# Mutating a minibinder against a DALR domain

The starting design is a 70-residue helical minibinder that lies with its first and third helices against a largely helical face of its target, a DALR anticodon-binding domain-containing protein from Veillonellaceae. All structures and outcomes here are computed predictions of the interface, not measurements.

Target sequence: DTRNASEAAKRADALIRADLMSQTELLQAYTRVGNMVKDADDTQVNPDLFETEEERALYGAVVAMQANLPQKYAVYDYAGAAEVLAEGIGAINAFLDNVLVMHKDEAVKQNRLNLLTLTFSLIQPIGDIKKLS

Starting design: SIMEELKEAARLVKEVMDIYDSGEPDAEALREVARRFFELGERSKNPFISTLGYYLGLRTLELAEIVESQ

This is the structural model for those sequences.
């Protein structure tokens, strides 16, 4: 049945396109984080040094994602991992859009970089992964 | 590096969308992008990038089949 096959193809097309758009947003957000912190490896975040709601919101999102990601990676569930990571997109973008990372106070600057490094660690999970270049 | 792999993944997704939205999408061009996704997934030592590559490669092949069936 050509009509039924054509309608099924249009539905599959719409779903795949929506999925690809979602992956674009996800990749863009985590690439923005990675560009800021490439080779950094310090994830020590001190919440007492937060000055902005964006810092607090991103840290809260990262903690929540840390609780939910390992089981997705353990069973190679990319769709599940992407859903968890997507919950952080808004907080990531708000932080990067509104918070000056390169603050003149070195402790505040380093804390903001450490928060981003911690955020980026969400896509550098587990196993024997050596320090990333 | 993971940054190079992230950038490659993002570029490949954009390429799929550009090919598909071109007015006369080319199924063979989509299959070539899928191959590059699979290669990215195969060679990456990062589990996120690896599973992303295989996932998006498959989605791109599905899109190519849709294009060819029309």
């Amino acid at each position: 049945d050509t009509r039924n096959a054509s309608e099924a193809a249009k539905r599959a097309d719409a779903l795949i396109r929506a999925d690809l758009m979602s992956q674009t947003e996800l990749l863009q957000a985590y690439t923005r984080v990675g560009n800021m912190v490439k080779d950094a490896d310090d994830t020590q975040v001190n919440p007492d040094l937060f000055e902005t709601e964006e810092e607090r919101a991103l840290y809260g999102a990262v903690v929540a994602m840390q609780a939910n990601l390992p089981q997705k990676y353990a069973v190679y569930d990319y769709a599940g991992a992407a859903e968890v990571l997507a919950e952080g997109i808004g907080a990531i973008n708000a932080f990067l859009d509104n918070v000056l990372v390169m603050h003149k106070d070195e402790a505040v600057k380093q804390n903001r970089l450490n928060l981003l490094t911690l955020t980026f660690s969400l896509i550098q999970p587990i196993g024997d992964i050596k320090k990333l270049s | 590096s993971i940054m190079e792999e992230l950038k490659e993944a993002a570029r490949l997704v954009k390429e799929v969308m550009d090919i598909y939205d071109s007015g006369e999408p080319d199924a063979e061009a989509l299959r070539e992008v899928a191959r590059r996704f699979f290669e990215l997934g195969e060679r990456s030592k990062n589990p996120f990038i690896s599973t992303l590559g295989y996932y998006l490669g498959l989605r791109t092949l599905e899109l190519a089949e849709i294009v060819e069936s029309q």

At one end, the binder's I2, M3, L6 and F48 gather around the target's F120 and I123. In the middle, binder A9 and L52 meet target L27. The far end is more polar, with binder Y20 and D21 engaging target D13 and R17, and binder Y55 and R59 engaging target D19.

Each round mutates the reference, the best design so far, and is judged against it. Mutations are always in the binder and carry forward only when the reference is replaced.

## Round 1: I2→M/A10→I/Y54→F

What is the expected outcome of I2→M/A10→I/Y54→F? Probably much weaker binding. The binder shifts pose, and in helix 1, M2 loses isoleucine's hold on target F120, I123 and Q124, while I10 has no steady partner. F54 in helix 3 now meets target I123, Q124 and P125, apparently a poor trade.

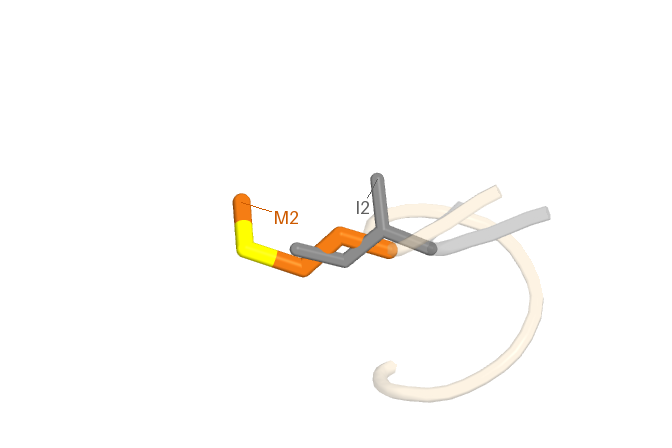
I2→M with the old binder laid onto the new pose, old side chain gray and new orange; target residues, blue in close-ups, are too distant to draw. Throughout, dashed lines are the polar contacts of just the one model drawn; the discussion ignores those that don't recur across predictions.

## Round 2: L6→F/Y55→P

Does L6→F/Y55→P strengthen the binder's hold? No, predicted binding is far weaker, with no reliable placement on the target. Binder L6 had nestled against target F120 and I123, where a ring may be too bulky. Proline removes the hydrogen bond from Y55 to target D19 and may kink helix 3.

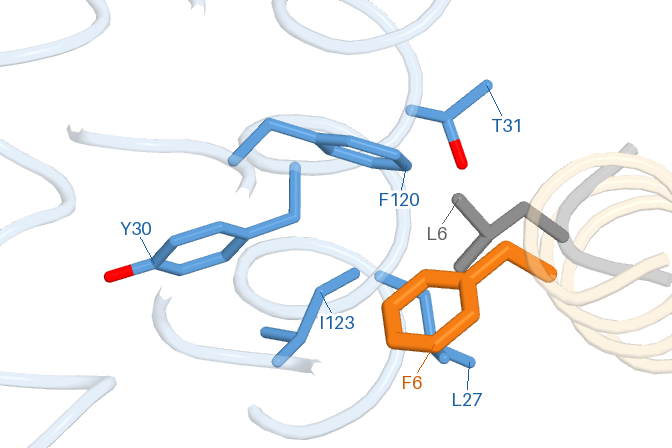
L6→F beside target L27, Y30, T31, F120 and I123.

## Round 3: N46→D/F48→Y

Could N46→D/F48→Y weaken the interaction? Yes, it likely weakens it greatly. The pose changes, and loop residue 46 loses its hydrogen bond to the backbone of target I123, perhaps because aspartate lacks asparagine's donor group. Binder residue 48, now carrying a hydroxyl, leaves the nonpolar target L85 and I123 for T31.

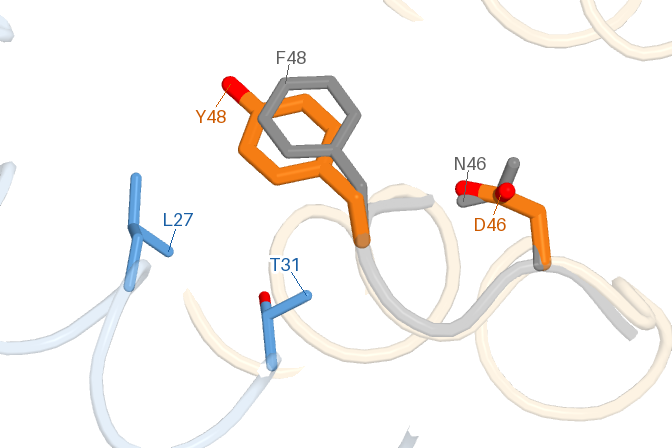
N46→D/F48→Y near target L27 and T31, with the old binder laid onto the new pose.

## Round 4: V13→M/M17→L/E62→F

Is V13→M/M17→L/E62→F likely to gain or lose affinity? It is likely to lose affinity. In helix 1, M13 keeps target L20 and adds T24, while L17 keeps target M21 and trades L20 for T24. F62 in helix 3 settles against target I16, but binder M3 loses target T31. These mostly plausible contacts do not explain the decline.

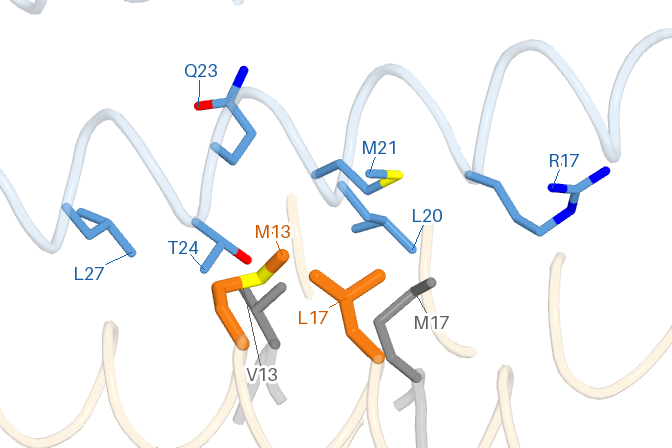
V13→M/M17→L among target R17, L20, M21, Q23, T24 and L27.

## Round 5: L6→F/F48→W

What happens to binding with L6→F/F48→W? Predicted binding drops sharply, and the pose becomes uncertain. Both mutations enlarge side chains that rested against target I123, so crowding is a reasonable guess, though neither is tested alone.

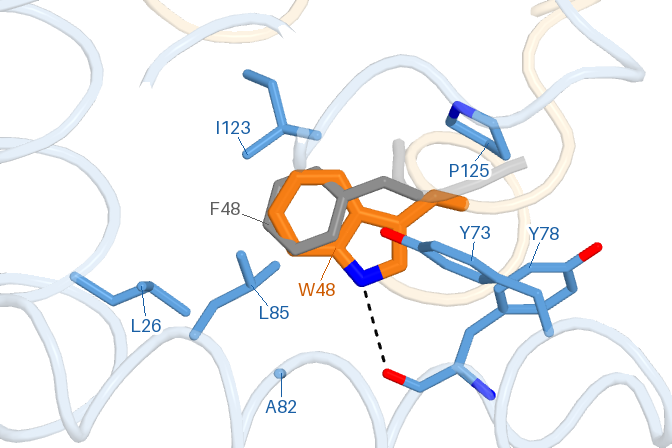
F48→W with target Y73, Y78, A82, L85, I123 and P125.

## Round 6: A10→S/R59→M

What should we expect from A10→S/R59→M? Probably greatly diminished binding, with no dependable model of the complex. Binder R59 had lain against target I16 and formed a salt bridge with D19, which methionine cannot do. Serine adds polarity where binder A10 grazed the nonpolar target L27.

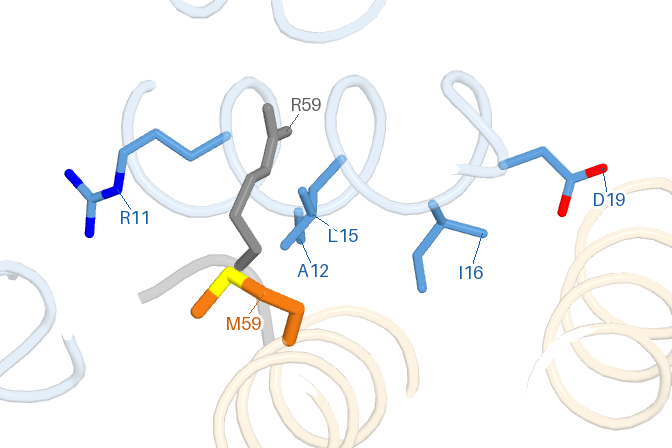
R59→M near target L15, I16 and D19.

## Round 7: A10→P/N46→H/Y55→D

Does A10→P/N46→H/Y55→D tighten the grip? No, binding is predicted to be much weaker. The binder repositions, with P10 at target M21 and S22, H46 at target T31 and N35, and D55 in a salt bridge with target R11. The original hydrogen bonds to target I123 and D19 are gone. Proline may distort helix 1, and D55 would face a like charge at target D19 in the old pose.

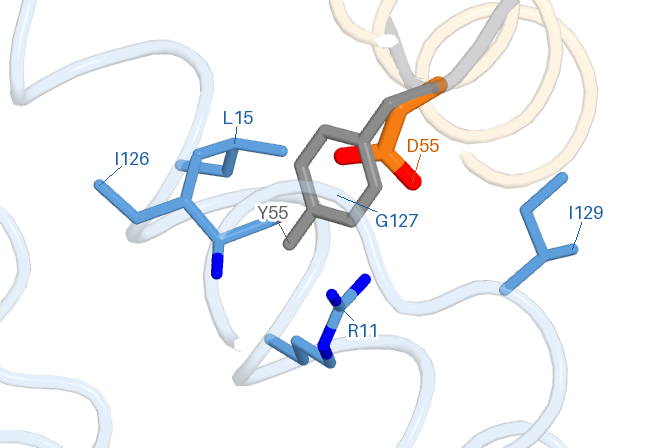
Y55→D near target R11 and G127, with the old binder laid onto the new pose.

## Round 8: A9→D/A10→F/P47→M

Might A9→D/A10→F/P47→M weaken the interaction? Yes, probably by a wide margin. Binder D9 only brushes target L27, a leucine ill suited to a charged neighbor, though F10 reaches target T24 and Q28. Early in helix 3, M47 exchanges proline's contacts with target P125 and I129 for Y73, and binder L63 loses target I16.

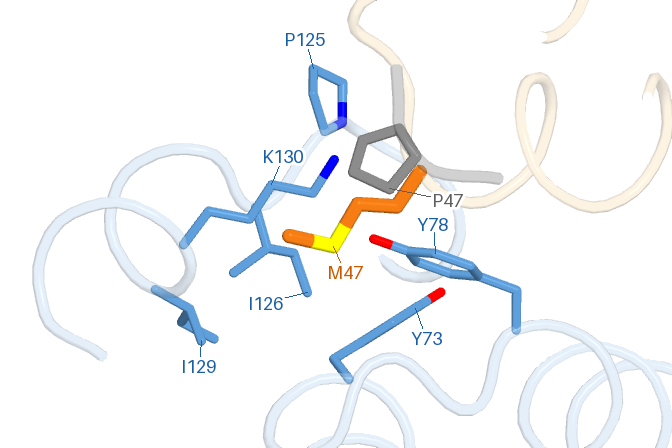
P47→M with target Y73, Y78, P125 and I129.

## Round 9: I2→M/N46→D

Would I2→M/N46→D gain or lose affinity? It would likely lose a great deal. The binder takes a different pose in which neither new residue has a steady partner. Both old residues touched target I123, so the pair may loosen the same anchor.

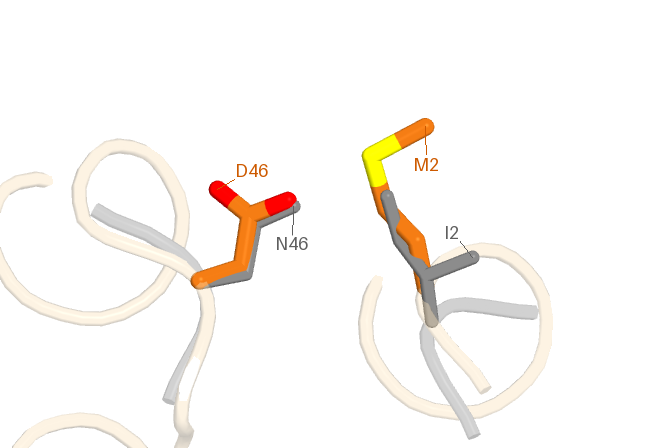
I2→M/N46→D with the old binder laid onto the new pose and no target residue near enough to draw.

## Round 10: Y20→S/L52→H/E62→A

Suppose we introduce Y20→S/L52→H/E62→A: what happens? Predicted binding decreases steeply. Binder S20 makes a backbone hydrogen bond with target R17 but lacks tyrosine's reach to D13. H52 swaps nonpolar contact with target L27 for a hydrogen bond to Q23, and A62, like E62, only skims target I16. The new bonds seem not to replace the lost packing.

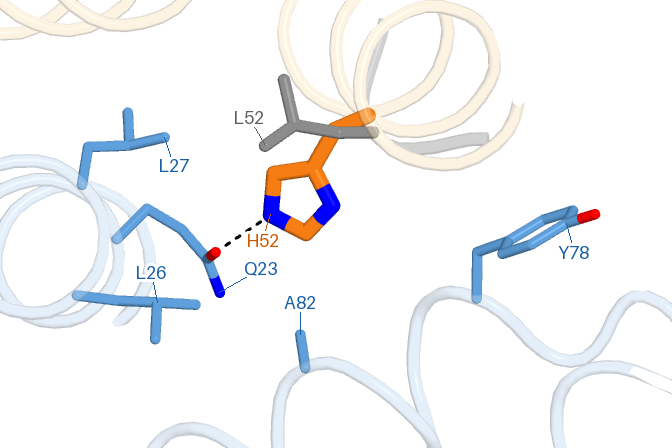
L52→H near target Q23, L27 and Y78.

## Round 11: L52→R/R59→E

What is the likely result of L52→R/R59→E? Probably diminished binding. In helix 3, R52 gives up target L27 for glancing contacts, and E59 puts a negative charge beside target D19 where a salt bridge had been. Binder F48 picks up target L27 and binder L6 picks up target T31, apparently without compensating.

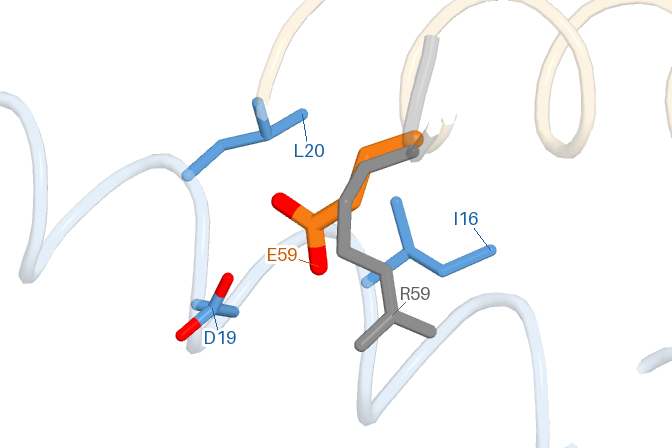
R59→E beside target I16, D19 and L20.

## Round 12: I2→M/A10→L/G53→A

Does I2→M/A10→L/G53→A strengthen the hold on the target? Yes, it is predicted to strengthen binding, and this variant becomes the reference. Binder L10 spans target L27, Q28 and T31, plausibly filling space that alanine left open. M2 keeps target F120, I123 and Q124, so methionine here need not disrupt the pose. A53 has no steady target contact but may stabilize helix 3.

Binder K7 also gains a hydrogen bond to target N35, and binder V13 reaches target T24. No single mutation can be credited.

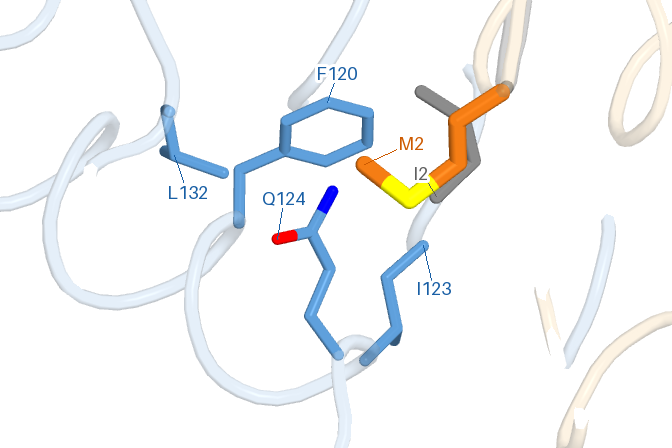
I2→M against target F120, I123, Q124 and L132.

## Round 13: L10→Q/K14→N/Q70→I

Could L10→Q/K14→N/Q70→I loosen the interaction? Yes, it likely weakens it. Binder Q10 stays against target L27 and Q28 and hydrogen-bonds to T31 and the L27 backbone, which may not repay the cost of burying an amide. The shorter N14 loses target Q28, and I70 at the tail has no steady partner. Binder A9 and V13 also lose target L27 and T24, respectively.

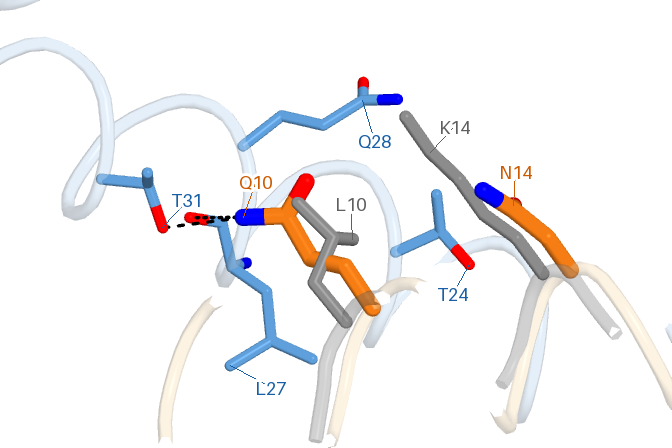
L10→Q/K14→N along target T24, L27, Q28 and T31.

## Round 14: M3→L/F48→M

Is M3→L/F48→M likely to gain or lose affinity? It is likely to gain affinity, and it becomes the reference. Binder L3 retains target T31, G34 and F120 and adds N35. M48 leaves target L85 but keeps A82 and I123 and reaches Y73, Y78, A81 and P125, suggesting that a flexible chain fits this pocket better than a ring.

Binder N46 gains a hydrogen bond to target Q124, while binder L6 loses target I123. The benefit belongs to the pair, since neither mutation is isolated.

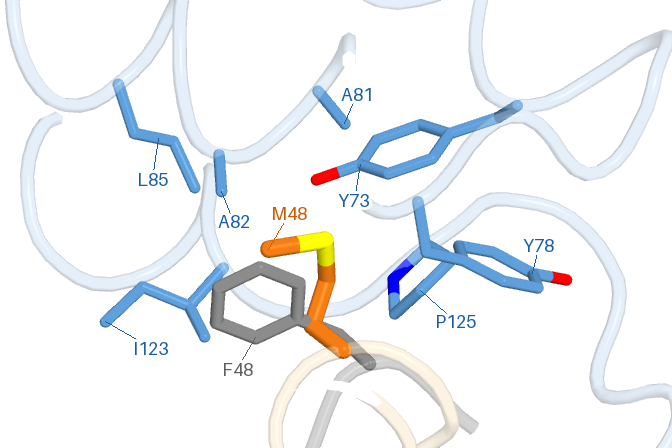
F48→M among target Y73, Y78, A81, A82, L85, I123 and P125.

## Round 15: K7→Y/M17→H/E62→R

How does binding respond to K7→Y/M17→H/E62→R? It is predicted to fall sharply, with no trustworthy pose. Binder K7 had hydrogen-bonded to target N35, M17 had grazed target M21, and E62 had rested on target I16. Losing the lysine's bond may matter, but the cause is unresolved.

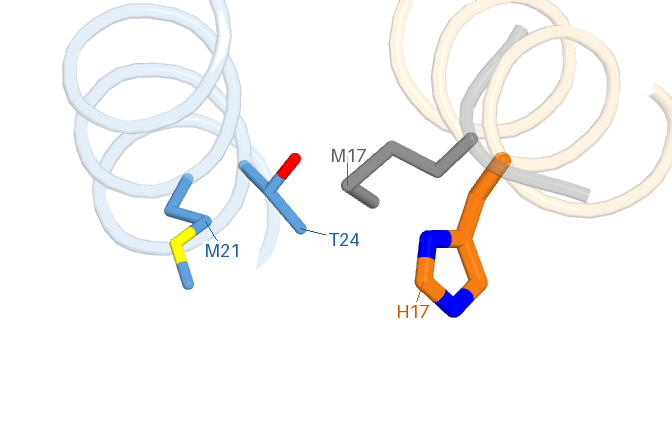
M17→H near target M21 and T24, with the variant laid onto the earlier design's pose.

## Round 16: K45→Y/N46→H/L63→H

What is the expected outcome of K45→Y/N46→H/L63→H? Probably unchanged binding, so the reference stays. Loop residues Y45 and H46 have no steady partners, and the bond to target Q124 disappears. H63 in helix 3 trades contact with target I16 for a hydrogen bond to D13. Gains by binder M17 at target R17 and M21 may help offset losses at target Q23, F120 and P125.

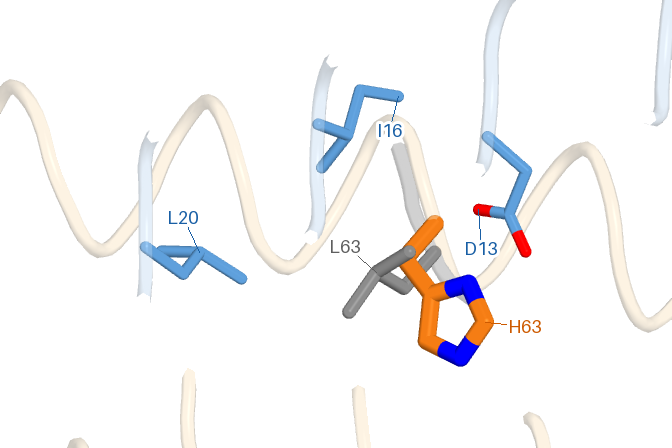
L63→H near target D13, I16 and L20.

## Round 17: M48→Y/L56→Y

Does M48→Y/L56→Y improve the binder's hold? No, predicted binding is far weaker. Binder Y48 stays in the pocket and touches target L85, but loses Y73 and P125. Y56 hydrogen-bonds to target D19 and Q23, while neighboring Y55 stops packing against D19 and binder N46 loses its bond to target Q124. The added rings may displace well-fitted neighbors.

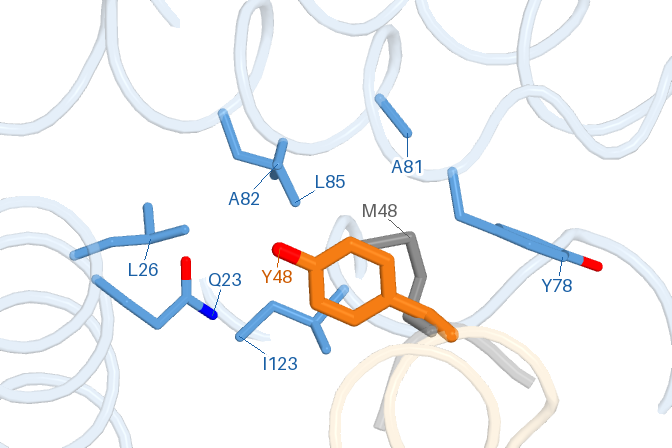
M48→Y among target Y78, A81, A82, L85 and I123.

## Round 18: D21→Y/M48→K

Could D21→Y/M48→K weaken the interaction? Yes, it likely weakens it severely, and the binder's placement is uncertain. Tyrosine removes the salt bridge from binder D21 in helix 1 to target R17. Lysine resembles methionine in shape but would bring a charge into a largely nonpolar pocket.

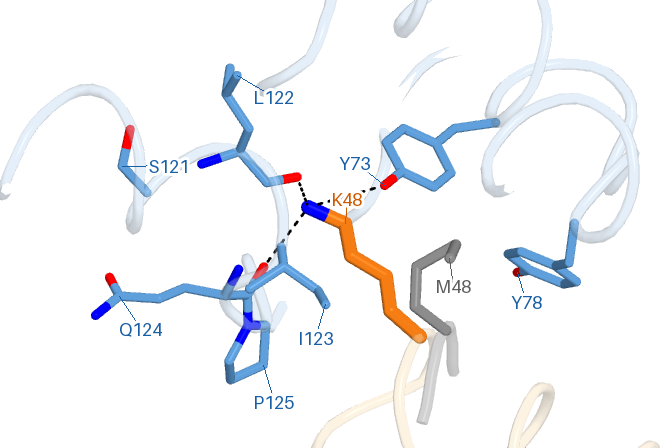
M48→K near target Y73, Y78, I123 and P125.

## Round 19: L3→A/E42→D/Y54→W

Would L3→A/E42→D/Y54→W gain or lose affinity? It would likely lose affinity. Binder A3 keeps target F120 but seems too short to reach T31, G34 and N35. D42 in helix 2 loses the backbone hydrogen bond to target K130, and W54, like Y54, finds no steady partner.

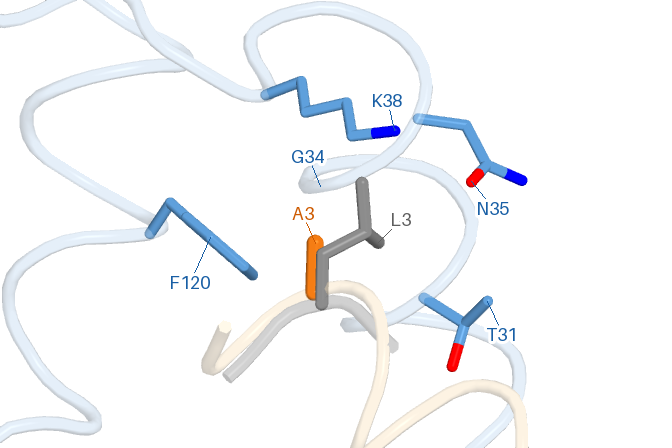
L3→A with target T31, G34, N35, K38 and F120.

## The final design

The best design is the reference from round 14, carrying I2→M/M3→L/A10→L/F48→M/G53→A. Its interface is modelled with confidence, and its predicted binding is far better than that of the start.

Final sequence: SMLEELKEALRLVKEVMDIYDSGEPDAEALREVARRFFELGERSKNPMISTLAYYLGLRTLELAEIVESQ

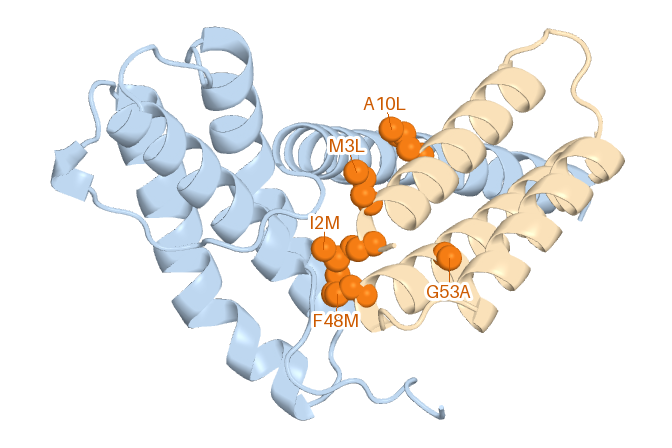
The whole final complex, target pale blue and binder pale orange, with side chains that differ from the start as orange spheres.

## What this target wants

Because mutations came in groups, these preferences are inferences. The predictions favor medium-sized, nonaromatic hydrophobic side chains at the core: binder M2, L3 and L6 around target F120, L10 and L52 at target L27, and M48 in the pocket lined by target Y73, Y78, A82 and I123.

Around that core, they favor complementary polar partners: binder Y55 and positive R59 for target D19, negative D21 for target R17, Y20 for target D13, and K7 for target N35. Binder positions 45, 46 and 63 appear more forgiving, although both variants with D46 change pose.

The predictions argue against added bulk at binder positions 6 and 48, polar or charged residues facing target L27, acids beside target D19, and prolines in the middle of the binding helices. Extra hydrogen bonds do not appear to make up for lost hydrophobic fit at the core.